# Mutating a nanobody against a Nocardioides antitoxin domain

The target is the antitoxin Xre/MbcA/ParS-like toxin-binding domain-containing protein from Nocardioides.

Target sequence: MTGGQVHEMAEVVGPFWSEARAVAALGVSAETVASRRDSGTILALPTNDGVLVYPVDQFQKVGGGGDDVEVKPALLPFLRALRGFDPWAVAVLLHTPAPELDGATPLGWLSDGGAPDTLTRLGEVVAREWASSGPPSVGH

Starting nanobody, numbered sequentially along the chain: EVQLVESGGGVVQPGGSLRLSCVASRITVNLFFMAWYRQTPGNQRDWLATIFGGSSTTYADSVKGRFTVSRDNAKNTVYLQMNSLRPEDTALYYCRDMLRFYWGQGTLVTVSS

Predicted complex (target, then binder):
């Protein structure tokens, strides 16, 4: 699955699906998944060899009796706020306790019924911090 | 309260080298995304280097080729290797956690004859 330092983050962020498995589970084309990557509405993580993997914890089941999934709708504004930053940084952030979320992780906040707007606001704060403190290619 | 501790600062002549360390204590999560900054009196903190993700490192133009950031996860430590030091590198050096936005206390580097 991973090599080098990507493996260490994978222990925090996993489990993952391949692109083929994510496409099948979402019930859309690979082209639609690519469009969602570009618009910041799905999180995809490059491995050391450049292959994309999809952290499973972003998905929830769609109702209606099928096995299809969707990206958690409450997560979408957070992902959009962080579009363009390192996707592994975004993935690790989703698993990092935050004081703004009463010590919950972003994913835990949503699962506990926390207000999505609180999470979106955290994403906006982080985006400003990363843009103002990162290398010149981040946030420009 | 403070969870990041920098060390390794000191006085060195121009052209010399130092290695700074940033040890995370009391932190239960990995140091995947860390940065180094420096500050002179009366100025804002200047970004120097970042280590992101699995292998991504980036550097400010002023230090590229002279400074190297690295991480030893087993020791919960991030390093800044500083080579070819110049008098204008004199500053208080900070590490920063880029996920939770904590700062360390700083370690002073003085480059003078």
């Amino acid at each position: 699955m991973t090599g080098g330092q990507v493996h260490e983050m994978a222990e925090v962020v996993g489990p993952f699906w391949s692109e083929a498995r994510a496409v099948a589970a979402l019930g859309v084309s690979a082209e639609t998944v690519a469009s969602r990557r570009d618009s910041g509405t799905i999180l995809a993580l490059p491995t050391n060899d450049g292959v994309l993997v999809y952290p499973v914890d972003q998905f929830q089941k769609v109702g209606g009796g099928g096995d299809d999934v969707e990206v958690k709708p409450a997560l979408l504004p957070f992902l959009r706020a962080l579009r363009g930053f390192d996707p592994w940084a975004v993935a690790v952030l989703l698993h990092t306790p935050a004081p703004e979320l009463d010590g919950a992780t972003p994913l835990g906040w949503l699962s506990d019924g926390g207000a999505p707007d609180t999470l979106t606001r955290l994403g906006e704060v982080v985006a400003r911090e990363w843009a103002s403190s990162g290398p010149p290619s981040v946030g420009h | 309260e403070v969870q990041l501790v920098e060390s390794g600062g000191g006085v060195v002549q121009p052209g010399g080298s130092l290695r700074l360390s940033c040890v995370a204590s009391r932190i239960t999560v990995n140091l995947f995304f860390m940065a180094w900054y420096r500050q002179t009196p009366g100025n804002q903190r200047d970004w120097l280097a970042t280590i992101f993700g699995g292998s991504s490192t980036t550097y400010a133009d002023s230090v590229k080729g002279r400074f190297t950031v690295s991480r030893d996860n087993a020791k919960n430590t991030v390093y800044l290797q500083m080579n070819s030091l110049r008098p204008e590198d004199t500053a208080l050096y900070y590490c920063r956690d880029m996920l939770r936005f904590y700062w360390g206390q700083g370690t002073l580097v003085t480059v003078s004859s």

All structures and outcomes here are computed rather than measured, so real binding may differ.

## p.Phe33Leu/p.Gly53Glu

The binder's Phe33, in CDR1, rests on target Ala89, while its Gly53, in CDR2, grazes target Gln5 and Met9. True or false: these mutations change predicted binding very little?

Result: False; modelled binding deteriorates, and the starting design remains the running best. Leu33 meets target Trp130 and Pro135. Glu53 hydrogen-bonds to target His7 but lies near the target's acidic Glu8 and Asp86, and binder Asn73 loses its bond to Glu8. Charge repulsion, the missing aromatic ring or both may be responsible.

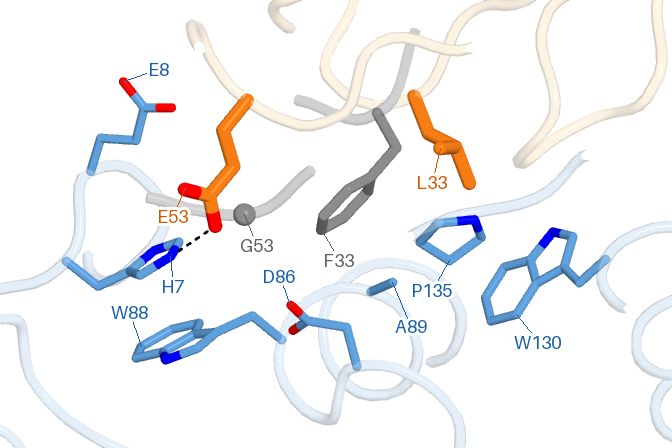
Mutations p.Phe33Leu/p.Gly53Glu, with old side chains gray, new ones orange and target residues, including His7, Glu8, Asp86 and Trp130, blue. Throughout, dashed lines are the polar contacts of just the one model drawn; a bond that most other predictions lack is treated as absent in the text.

## p.Leu99Pro

Binder Leu99, in CDR3, sits against Val92 and Leu93 on a target helix. Claim: the proline variant and the running best are predicted to bind about equally. True or false?

Result: False; the variant is predicted to bind far worse, cannot be placed reliably and is dropped. Proline probably both shortens the hydrophobic reach and constrains the loop.

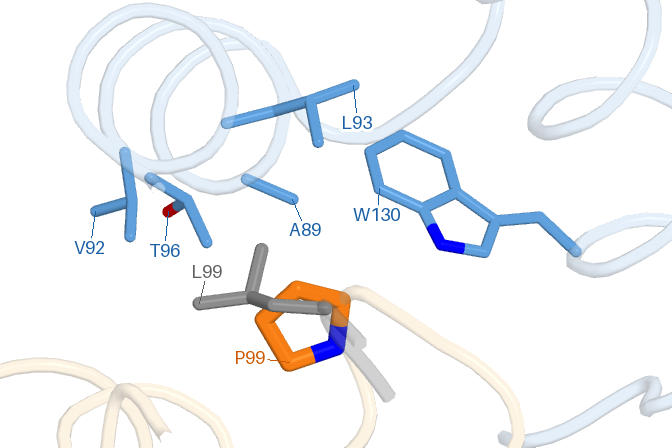
Mutation p.Leu99Pro beside target Val92, Leu93 and Trp130.

## p.Phe32Trp/p.Met98Ile

Binder Phe32, in CDR1, touches target Glu8, Met9, Val12 and Val92. Binder Met98, in CDR3, hydrogen-bonds through its backbone to target Trp130. Is this pair positive, negative or null for predicted affinity?

Result: Negative, most likely, so neither is kept. Both new residues retain those contacts, but the binder shifts: its Trp47 leaves target Ser133 and Gly134, and its Arg100 leaves target Thr96. The larger ring or isoleucine's branching may force the move.

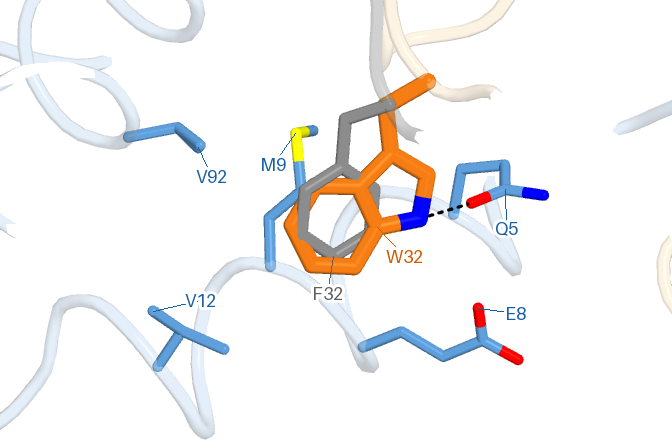
Mutation p.Phe32Trp with target Glu8, Met9, Val12 and Val92.

## p.Met98Gly

Binder Met98, whose backbone bonds to target Trp130, loses its side chain. Is the variant predicted to strengthen or weaken binding?

Result: Predicted to weaken it greatly, and methionine stays. No dependable binding arrangement emerges. Glycine could make the same backbone bond, so the side chain may help hold CDR3 in shape.

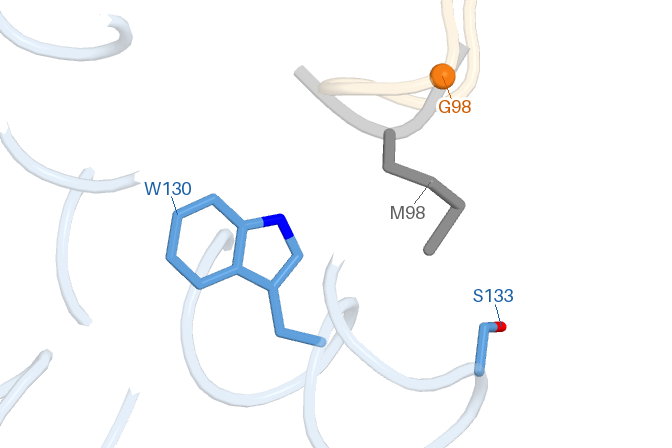
Mutation p.Met98Gly near target Trp130 and Ser133.

## p.Gly54Gln/p.Ser56Asn

In the binder's CDR2, Gly54 brushes target Gln5, and Ser56 has no consistent partner. True or false: compared with the running best, these mutations change predicted binding very little?

Result: False; modelled binding improves, and this variant becomes the running best. Asn56 hydrogen-bonds to target Asp86 and leans on target Pro136. Gln54 makes no lasting contact, and binder Phe32 leaves target Val92. Asparagine's amide suits an acidic partner and may explain the gain, although neither mutation is tested alone.

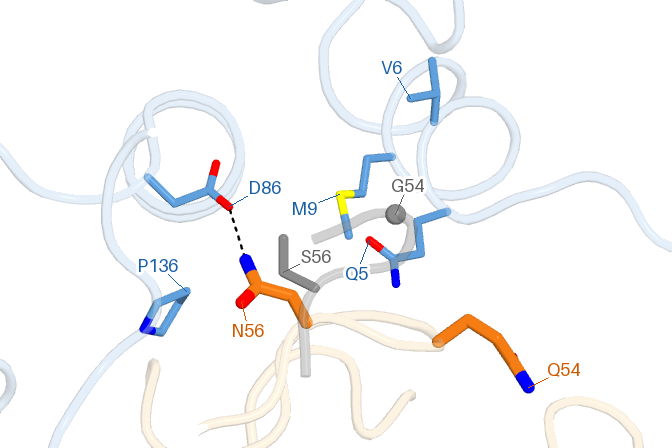
Mutations p.Gly54Gln/p.Ser56Asn with target Gln5, Asp86 and Pro136.

## p.Phe32Leu/p.Thr50Val

Binder Phe32 now touches target Val12, and binder Thr50, in CDR2, hydrogen-bonds to the backbone of target Ser133. Claim: this variant and the running best are predicted to bind about equally. True or false?

Result: True, about equally in the model, and the pair is not adopted. Leu32 finds target Met9, while Val50, lacking a hydroxyl, loses the bond. That bond may be dispensable, or the leucine may offset its loss.

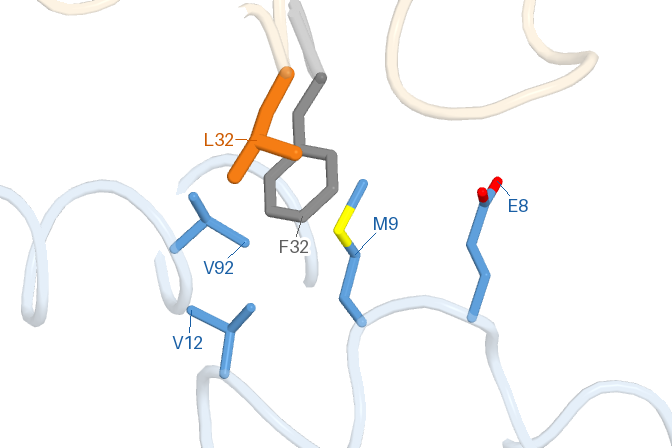
Mutation p.Phe32Leu beside target Met9 and Val12.

## p.Phe101Tyr

Binder Phe101, in CDR3, lies against Val126, Glu129 and Trp130 on a target helix. Is adding a hydroxyl positive, negative or null for predicted affinity?

Result: Negative, most likely, and the variant is set aside. Tyr101 hydrogen-bonds to the backbone of target Val126 and still touches Glu129, but leaves Trp130. Binder Asn56 also loses its bond to target Asp86. The new bond may not repay the cost of fitting a polar group into a largely hydrophobic site.

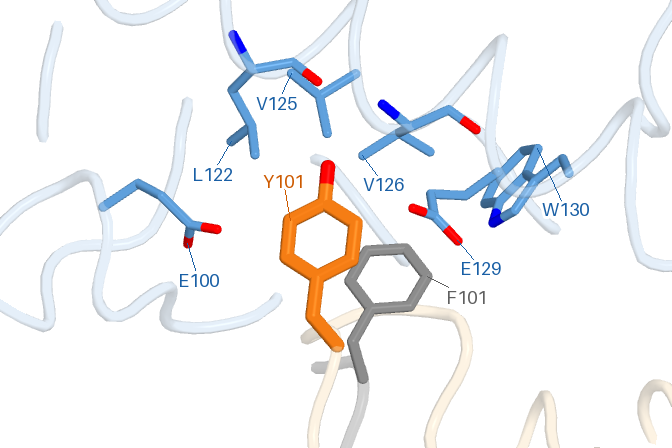
Mutation p.Phe101Tyr with target Val126, Glu129 and Trp130.

## p.Phe33Asn

In the running best, binder Phe33 nestles among target Ala89, Trp130, Pro135 and Pro136. Is asparagine here predicted to strengthen or weaken binding?

Result: Predicted to weaken it sharply, so phenylalanine stays. Asn33 only skims target Ser137, and the binder moves, parting its Trp47 from target Gly134 and its Phe52 from target Trp88. A small polar amide probably cannot replace a ring that bridges these hydrophobic surfaces.

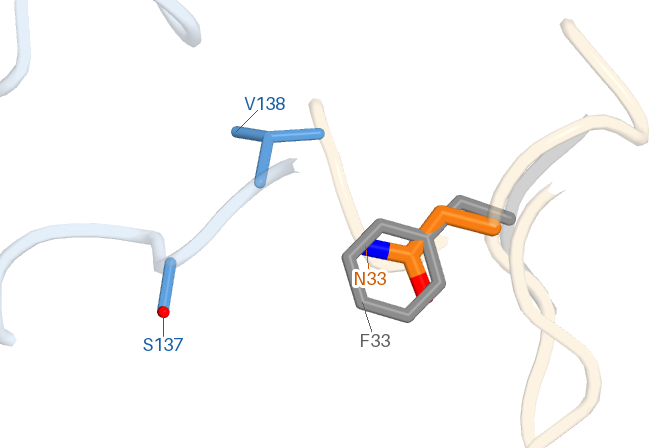
Mutation p.Phe33Asn near target Ser137 and Val138, with the old binder laid onto the new pose.

## p.Ser55Val

Binder Ser55, in CDR2, has no regular contact with the target. True or false: valine here changes predicted binding very little?

Result: True, and the running best stands. Val55 finds no partner either, which probably explains the indifference.

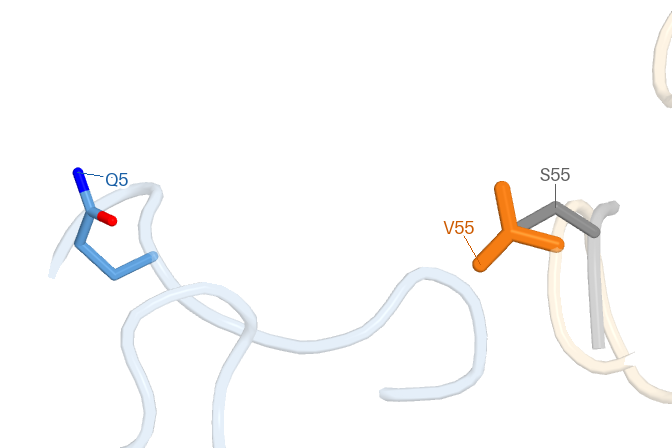
Mutation p.Ser55Val with target Gln5.

## p.Thr58Leu/p.Met98Tyr

Binder Thr58, in CDR2, hydrogen-bonds to the backbone of target Gly134, and the backbone of binder Met98 bonds to target Trp130. Claim: this variant matches the running best in predicted binding. True or false?

Result: False; it is predicted to bind far worse and is discarded. Its placement is too uncertain to assign contacts. Losing threonine's hydroxyl or crowding in a tyrosine ring could each contribute.

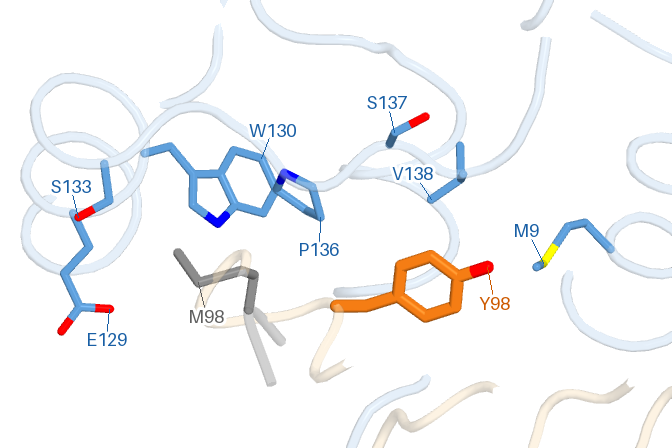
Mutation p.Met98Tyr with target Trp130, Ser133 and Pro136.

## p.Gln54Ala/p.Met98Leu

Binder Gln54 has no settled target contact, while binder Met98 has its backbone bond to target Trp130. Is this pair positive, negative or null for predicted affinity?

Result: Negative, most likely, and neither carries forward. Ala54 grazes target Gln5, and Leu98 keeps the backbone bond while also touching target Ser133. These contacts do not explain the decline.

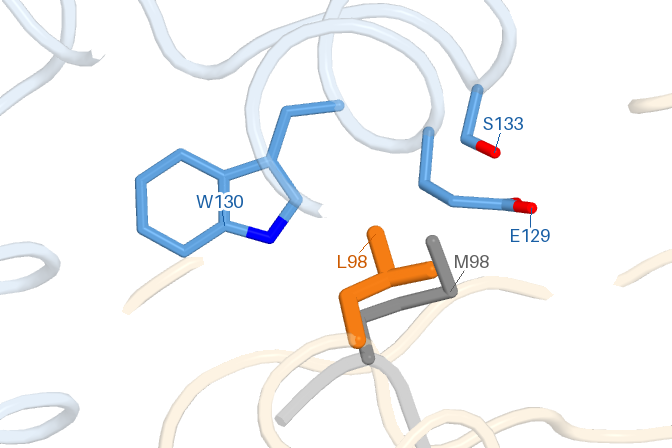
Mutation p.Met98Leu near target Glu129, Trp130 and Ser133.

## p.Ser55Ile

Binder Ser55, still without a steady partner, becomes a larger hydrophobic residue. Is the variant predicted to strengthen or weaken binding?

Result: Neither; predicted binding stays about the same, and serine remains. Ile55 just reaches target Thr2 and Gln5, and binder Phe32 regains target Val92. As with valine, position 55 seems too peripheral to matter much.

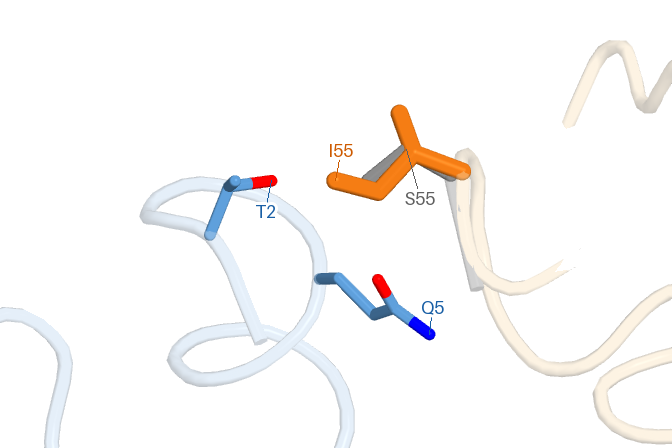
Mutation p.Ser55Ile beside target Thr2 and Gln5.

## p.Thr58Val/p.Arg100His

Binder Thr58 bonds to the backbone of target Gly134, and binder Arg100, in CDR3, rests on target Thr96. True or false: these mutations change predicted binding very little?

Result: False; modelled binding deteriorates, and both are dropped. Val58 trades the bond for contact with target Pro135. His100 keeps target Thr96 and bonds to the backbone of target Pro97, while binder Asn56 loses its bond to target Asp86. Weaker CDR2 anchoring may outweigh the new bond, but the mutations' effects cannot be separated.

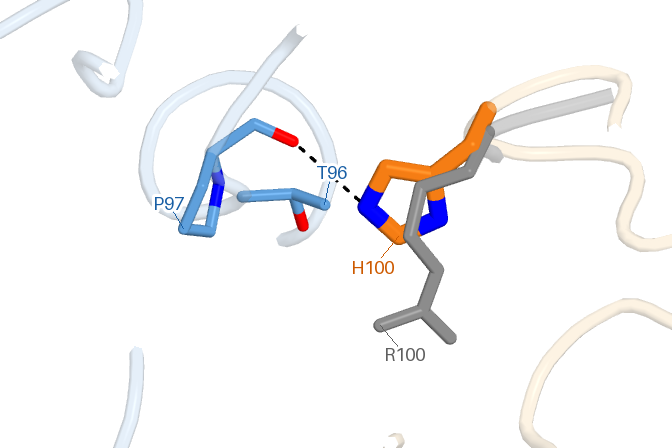
Mutation p.Arg100His with target Thr96 and Pro97.

## p.Phe101Leu

Binder Phe101, against target Val126, Glu129 and Trp130, becomes smaller but stays hydrophobic. Claim: this variant and the running best are predicted to bind about equally. True or false?

Result: False; the variant is predicted to bind better and becomes the running best. Leu101 keeps target Val126 and Glu129 but not Trp130. Binder Tyr102 now meets target Pro99, and binder Phe32 regains target Val92. A compact nonpolar side chain may let CDR3 settle more comfortably. Since tyrosine also gives up Trp130, that loss alone seems not to decide the outcome.

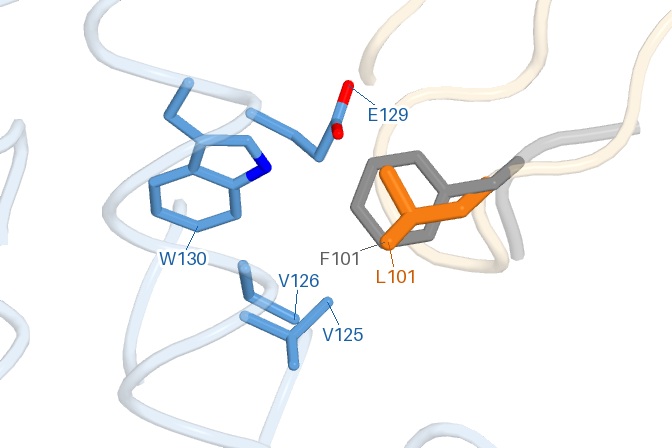
Mutation p.Phe101Leu with target Val125, Val126, Glu129 and Trp130.

## p.Phe32Val/p.Leu101Lys

Binder Phe32 touches target Glu8, Met9, Val12 and Val92, and binder Leu101 touches target Val126 and Glu129. Is this pair positive, negative or null for predicted affinity?

Result: Strongly negative, most likely, so the running best holds. Lys101 forms salt bridges with target Glu100 and Glu129, while Val32 retains only target Met9. The binder shifts, breaking its Met98 backbone bond to target Trp130. The charge pairing apparently cannot make up for hydrophobic contact lost at one or both positions.

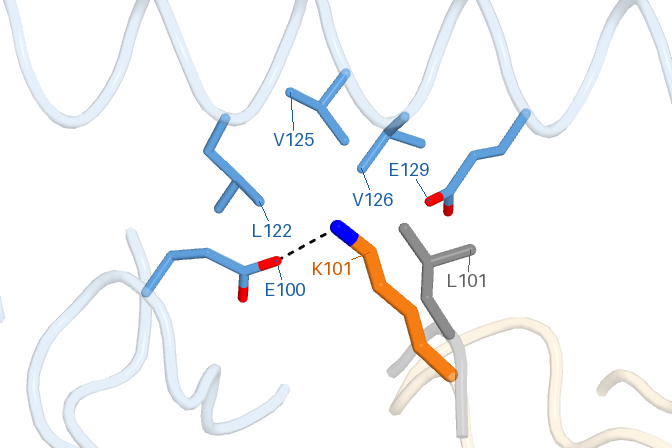
Mutation p.Leu101Lys near target Glu100, Val126 and Glu129.

## p.Leu101Pro

Binder Leu101, resting on target Val126 and Glu129, becomes proline. Is the variant predicted to strengthen or weaken binding?

Result: Predicted to weaken it greatly, and leucine stays. Pro101 merely brushes target Pro99 and Glu100. It probably falls short of the helix and may distort CDR3.

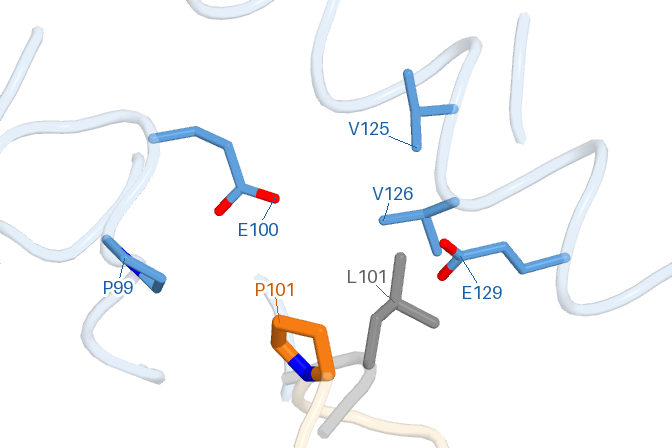
Mutation p.Leu101Pro with target Pro99, Glu100, Val126 and Glu129.

## The final design

The overall best is p.Gly54Gln/p.Ser56Asn/p.Phe101Leu, which has a confidently modelled interface and is predicted to bind better than the start.

Final sequence: EVQLVESGGGVVQPGGSLRLSCVASRITVNLFFMAWYRQTPGNQRDWLATIFGQSNTTYADSVKGRFTVSRDNAKNTVYLQMNSLRPEDTALYYCRDMLRLYWGQGTLVTVSS

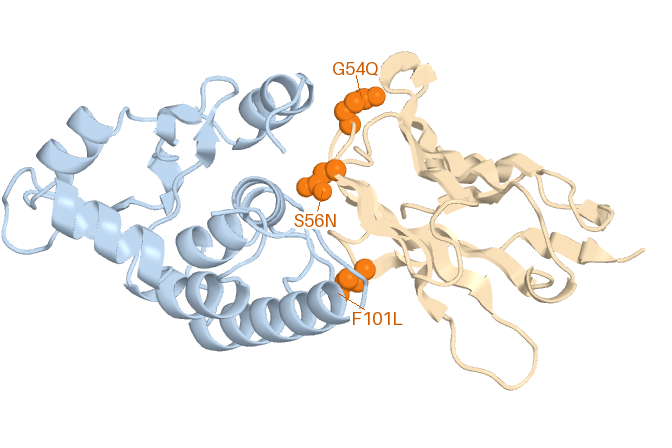
The final complex, with the target pale blue, the binder pale orange and the side chains that differ from the start as orange spheres.

## What does this target want from a binder?

The predictions favor a hydrophobic core against the target's helices. Binder Phe33 spans target Ala89, Trp130 and Pro136, with binder Phe52 alongside on target Met9 and Trp88. Binder Leu99 covers target Val92 and Leu93. At binder position 101, facing target Val126 and Glu129, leucine fares better than either aromatic tried. Binder Phe32 covers target Met9 and Val12, though leucine is tolerated there in one paired variant.

Around that core, binder Thr50 and Thr58 bond to the backbone of target Ser133 and Gly134, and binder Arg96 forms a salt bridge with target Glu129. The predictions favor the binder's Gln54 and Asn56 together, although neither is among the final model's main contacts. They also favor keeping binder Met98: every variant replacing it fares worse, though only glycine is tested alone. Binder position 55 appears permissive.

The predictions argue against proline at binder positions 99 and 101, glycine at 98 and a small polar residue at 33. More tentatively, they discourage placing an acid near target Glu8 and Asp86, or giving up hydrophobic fit to gain a hydrogen bond or salt bridge.